Editing a minibinder against a transposase helix-turn-helix protein

The starting design is a 71-residue minibinder with one helix and four strands. Its target is a transposase putative helix-turn-helix domain-containing protein.

Target sequence: MRRAYRYRFYPTPEQAEQLARMFGCVRYVDNRALAERSRAWTAEGRRVTHAETDRWLTGWKRDPATAWLAEPSKGPLRATLRHLQAAFVNFWVKRAKYPRFKKGKTAD

Starting design: SPNSERMIAVLMEVARRINYLARHSRPLSLNATVEGGRQEIVLRFRRKSGSLVIIRLVLDADGNLDVEIVE

Here is the predicted structure of the unmutated complex.
């Protein structure tokens, strides 16, 4: 039997802004990670290497769209969102081991 | 506040769950979308058993957060 855990929260406007920045950062970085993985597979028929994913991560830290990840923590929510973003990065790195051309929605 | 502490705790648990699944399951997809001010992130993993785990985060147009884990 499948289990579902559902939560609903009502952040303050300031907290909602921090959440919105995290969602936007995830969209940006996911689009970049997908494009790089797809290019390697389409152009070269190969999997993305660990060295390549490390270069993505270094580049993303310098990008203004994602630079807020490197800012000093301004409270518990920001620190938590940094941990969550790191978990998303881990997802992208692990997924790179399974090269697959994505055609919009989930392929598997 | 107690409401903020609970939200933060749940988001930390989500992060820990993603890291666990990335190590022990096949990461299938991440879909990050926005429509009409509603933002959504959905992650899917396949366990070795073949079952699907879904993690969904939604920030709606009013700034309220929904979190769902289906496993």

The binder's fourth strand pairs with a target strand, with L65, V67, I69 and E71 making backbone hydrogen bonds to target F9, Y7, Y5 and R3. Its other strands cover target helix residues including F23, F88 and F91, while its helix runs from target F9 past T80 to K94.

Every structure and verdict here comes from computation, with nothing measured at the bench. Each mutant carries edits to the binder and is compared with the parent sequence, the best design up to that point.

1. Due to N19H+L57I, the predicted interaction is essentially undisturbed. On the binder's helix, N19 touches target A87 and hydrogen bonds to N90; histidine keeps both neighbors but bonds to the A87 backbone instead. On the third strand, isoleucine meets target F23 just as leucine does. The parent sequence stays.

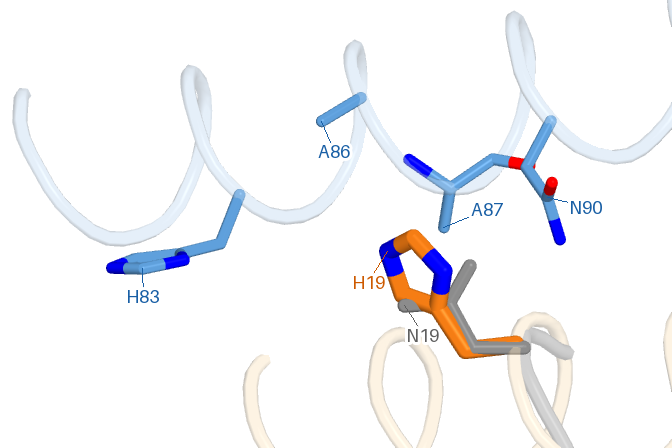
N19H beside target H83, A86, A87 and N90, with the old side chain gray, the new one orange and target residues blue. These views use one predicted model apiece and draw its polar contacts as dashes; the text counts only contacts that most of the models share.

2. V10T+L43V is expected to leave the complex about as stable as before. Threonine, branched like valine, preserves the helix's contact with target Y7 and F9. On the second strand, the shorter V43 still reaches target F88 and F91. Neither edit is kept.

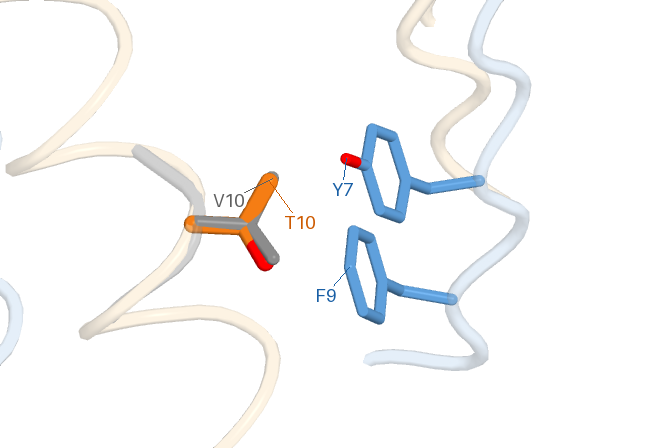
V10T with target Y7 and F9.

3. In terms of predicted binding, A22V+V34E is neither a gain nor a loss. Helix residue A22 touches target K94, and valine adds N90 and F91 without evident benefit. First-strand E34 lies against target R27 as valine does, forming no salt bridge despite the opposite charges. The parent sequence stands.

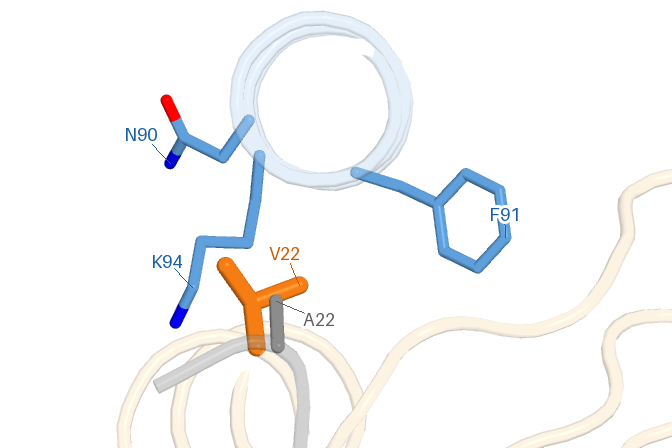
A22V with target N90, F91 and K94.

4. After M7L+L65F, the computed affinity is higher. F65 retains the backbone bond to target F9 and the packing against F9, L19 and F23, and it adds P11. On the helix, L7 keeps target F9 but gives up methionine's contacts with P11 and L77. The aromatic ring may fill this hydrophobic patch better, though the two edits are not tested apart here. This mutant becomes the parent sequence.

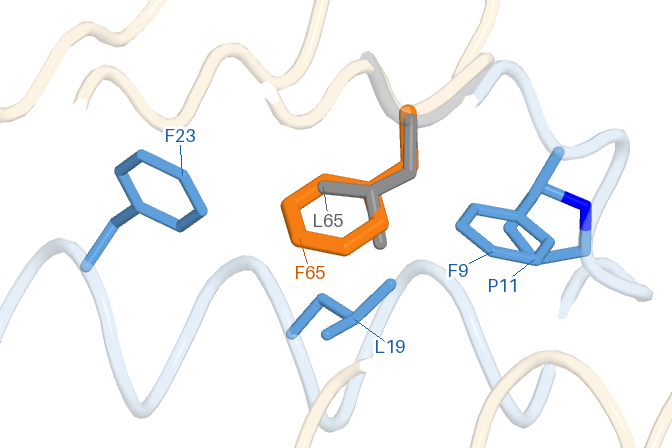
L65F with target F9, P11, L19 and F23.

5. Once A22I+L43F is made, the binder is predicted to grip more loosely than the parent sequence. Position 22 trades target K94 for R78, A79 and R82, while position 43 trades F88 and F91 for P76, A79 and H83. Binder L30 and I41 also lose target F88. The added bulk may disrupt the original packing, and the pair is dropped.

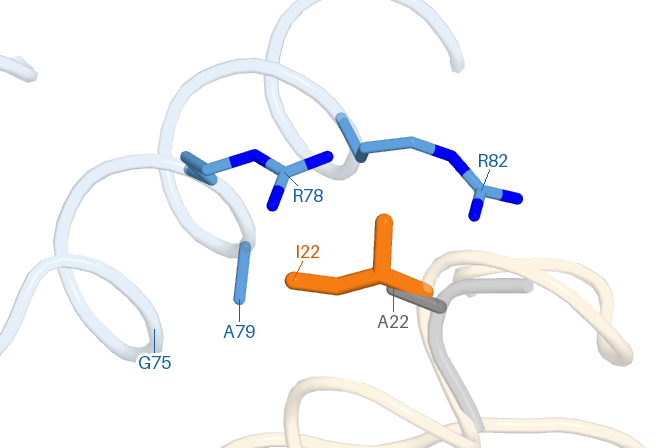
A22I with target G75, R78, A79 and R82, the old binder laid onto the new pose.

6. With A22P+F65Y introduced, the modelled affinity falls sharply. Y65 keeps phenylalanine's partners, but P22 loses target K94 and finds no lasting replacement, and the binder shifts. Proline may distort the helix, and tyrosine's hydroxyl may suit its nonpolar surroundings poorly. Both edits are discarded.

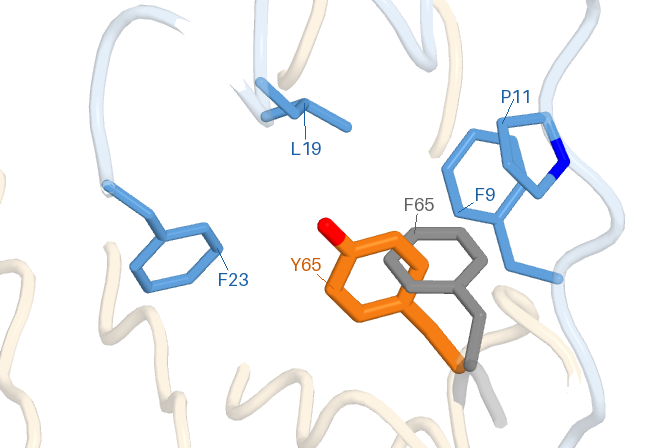
F65Y with target F9, P11, L19 and F23, the old binder laid onto the new pose.

7. Due to I8Y+G63V, the predicted interaction is severely undermined. In the parent sequence, helix residue I8 nestles against target P76, L77 and T80, and fourth-strand G63 grazes P11 and A16. Both replacements are larger and could crowd these sites, but the mutant cannot be placed reliably enough to tell. It is set aside.

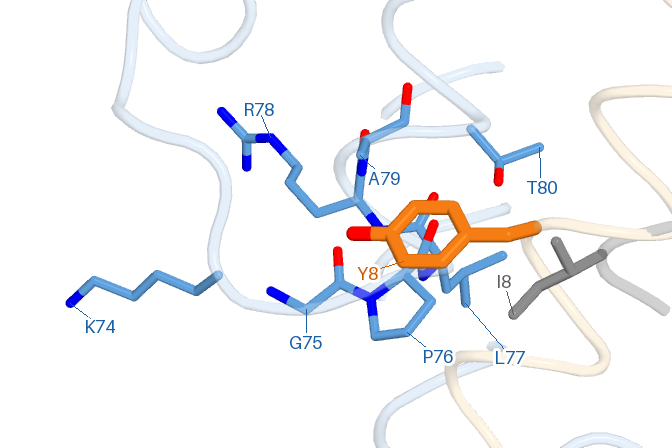
I8Y laid onto the parent's pose, with target residues K74 through T80.

8. L7T+L43M is expected to leave the strength of the complex about unchanged. T7 still meets target F9, and flexible M43 keeps F88 and F91. Binder S4 and R6 lose their hydrogen bonds to the target while L11, M12 and V14 gain packing, perhaps an even trade. The parent sequence is retained.

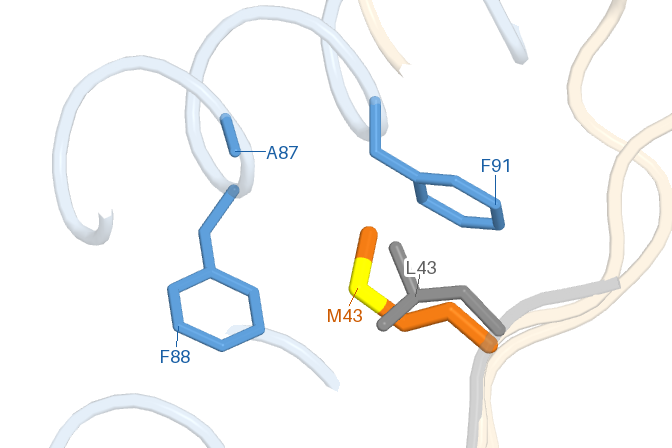
L43M with target A87, F88 and F91.

9. In terms of predicted binding, M12H+F65Y is a large step backward. Helix residue M12 rests on target T80 and H83, whereas the more polar histidine has no consistent partner. The binder shifts, and its I8 leaves target P76 and L77. Y65 again preserves its contacts, so its share of the loss is unclear. Neither edit is kept.

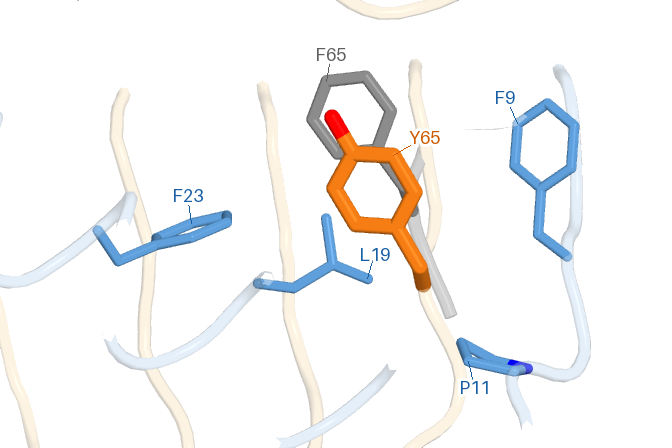
F65Y with target F9, P11, L19 and F23.

10. After R26G+E71A, the computed affinity is much lower. First-strand R26 lies against target Y98, a contact glycine loses. At the end of the fourth strand, A71 keeps the backbone bond to target R3 but no longer reaches Y5. The binder docks differently, possibly because these long side chains help position it, and the mutant is dropped.

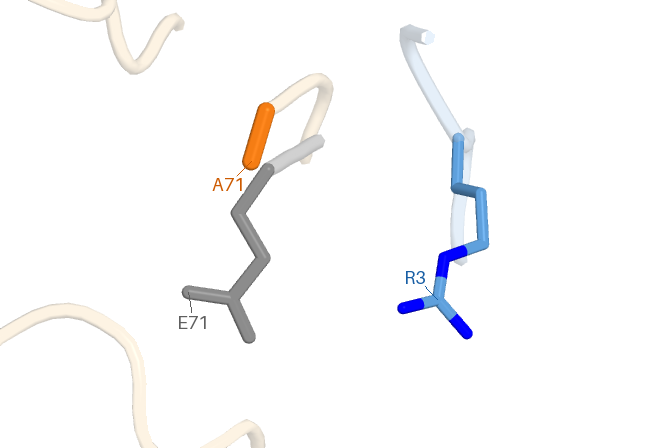
E71A with target R3, the old binder laid onto the new pose.

11. Once S29V+L59K is made, the binder is expected to hold the target far more loosely. First-strand S29 only brushes target F91, but third-strand L59 sits among L19, A20 and F23. A charge in that greasy patch is a plausible cause, although no trustworthy structure emerges to check it against. The parent sequence stays.

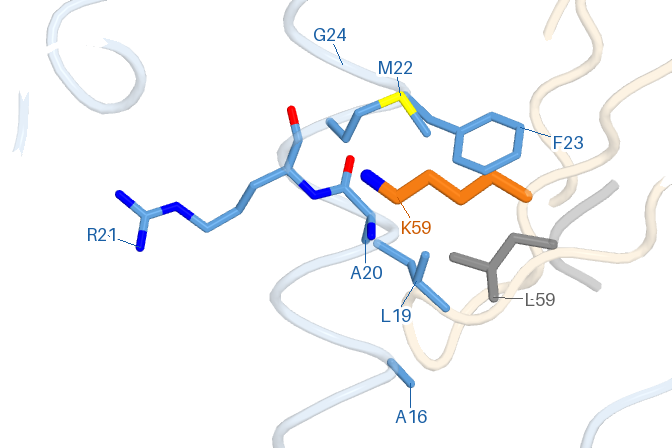
L59K laid onto the parent's pose, with target A16 and L19 through G24.

12. With A15Y+L30M introduced, the predicted affinity falls. The small helix residue A15 touches target L84, while tyrosine, perhaps too large for the space, settles against nothing. On the first strand, M30 keeps target V26 and D30 but loses leucine's aromatic partners F88, F91 and W92. The edits are discarded.

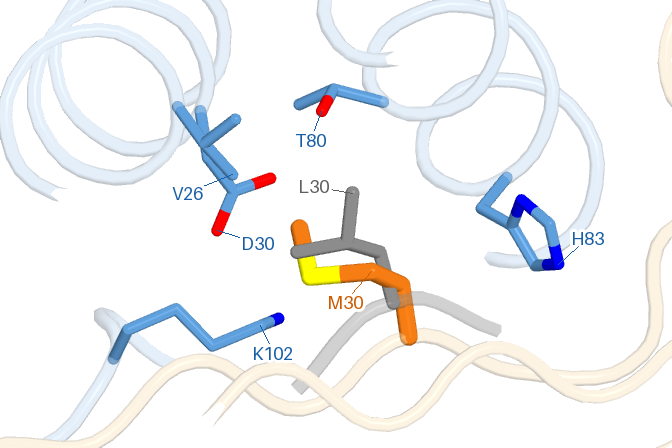
L30M with target V26, D30, T80, H83 and K102, the old binder laid onto the new pose.

13. Due to I18L+D66Y, the modelled interaction is neither reinforced nor weakened. On the helix, leucine takes over isoleucine's contacts with target A87 and F88. Fourth-strand Y66 still lies along target R8, but the salt bridges to it from binder positions 66 and 60 disappear, suggesting they are dispensable here. The parent sequence stands.

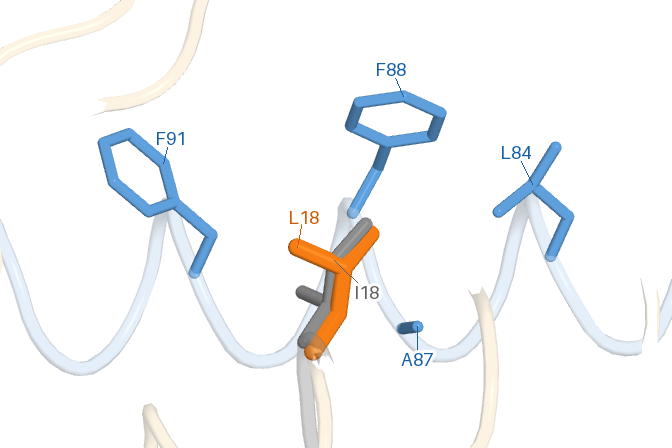
I18L with target L84, A87, F88 and F91.

14. L7M+A22V is expected to leave binding much as it is. The restored methionine reaches beyond target F9 to P11, Q15 and L77, and V22 again adds N90 and F91 to K94. Since F65 remains, this hints that phenylalanine accounts for more of the gain in mutant 4 than L7 does. Neither edit is adopted.

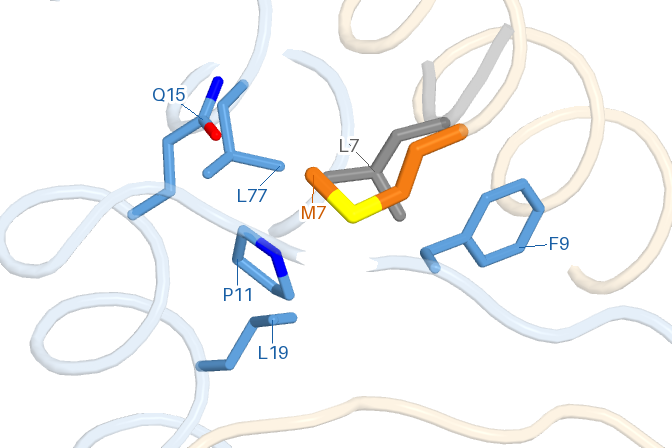
L7M with target F9, P11, Q15, L19 and L77.

15. In terms of predicted binding, I41Q+F65I is a major setback. Second-strand I41 normally contacts target F23, V26 and F88, and F65 covers F9, P11, L19 and F23. Adding a polar amide while removing a ring probably degrades the packing around target F23, but the mutant's placement is too uncertain to show this. It is set aside.

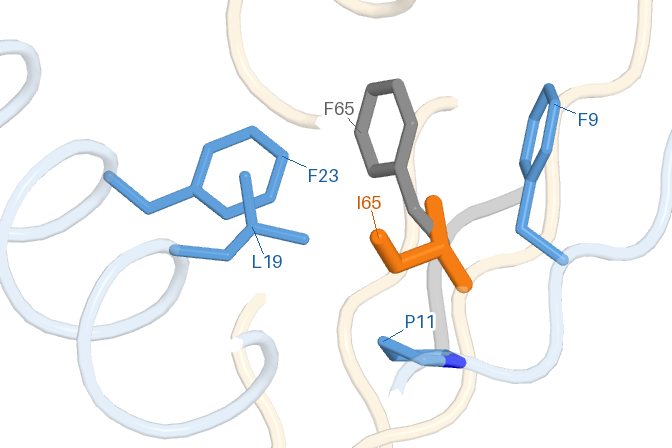
F65I laid onto the parent's pose, with target F9, P11, L19 and F23.

16. After N19D+L43F, the computed affinity is higher. The binder shifts, and position 19 leaves target A87 and N90 to touch G75 and form a salt bridge with R78. Position 43 exchanges target F88 and F91 for P76, A79 and H83, as in mutant 5. The opposite outcomes suggest that F43 depends on its company, with the salt bridge perhaps steadying this arrangement or I22 hindering it. Both edits are kept.

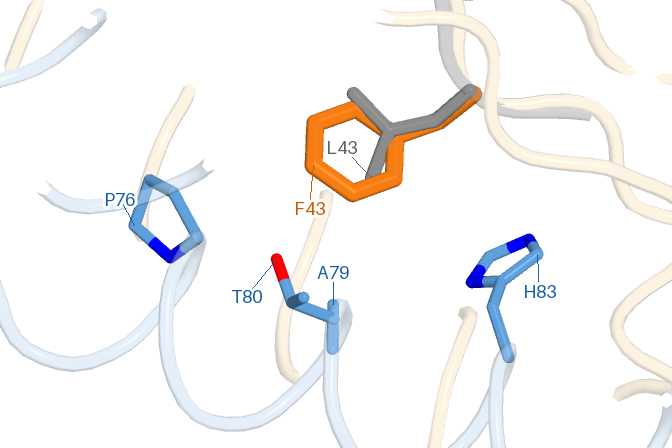
L43F with target P76, A79, T80 and H83, the old binder laid onto the new pose.

The best design overall is mutant 16, which carries M7L+N19D+L43F+L65F. It is predicted to bind better than the start, and its interface is modelled with confidence.

Final design: SPNSERLIAVLMEVARRIDYLARHSRPLSLNATVEGGRQEIVFRFRRKSGSLVIIRLVLDADGNFDVEIVE

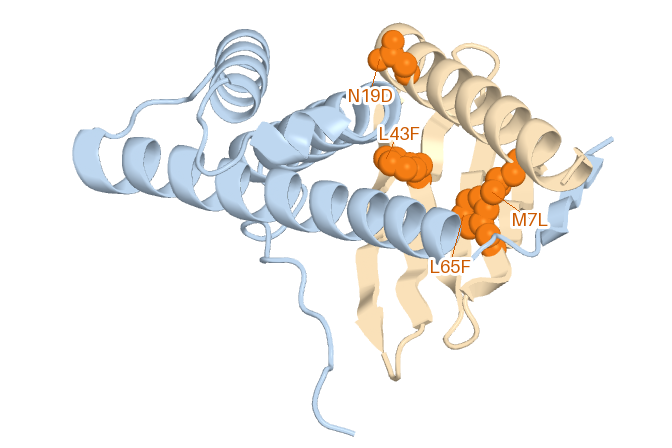
The whole final complex, with the target pale blue, the binder pale orange and side chains that differ from the start as orange spheres.

The predictions favor a binder that pairs its backbone at positions 65, 67, 69 and 71 with the target's strand and covers the adjoining hydrophobic patch of F9, P11, L19 and F23. Phenylalanine is the favored residue at binder position 65, supported by aliphatic side chains at 41, 57 and 59. Position 7 is more forgiving, accepting methionine, leucine or threonine.

Along the target helix from G75 to H83, the predictions favor a combination: aspartate at binder position 19 facing target R78, and phenylalanine at 43 against target P76, A79 and H83, with a small alanine retained at binder position 22.

Because edits come in pairs, the warnings are tentative. The predictions lean against polar or charged residues at binder positions 41 and 59, tyrosine or isoleucine at 65, and trimming 26 and 71 together. On the binder's helix, they favor avoiding tyrosine at 8 or 15, histidine at 12 and proline at 22.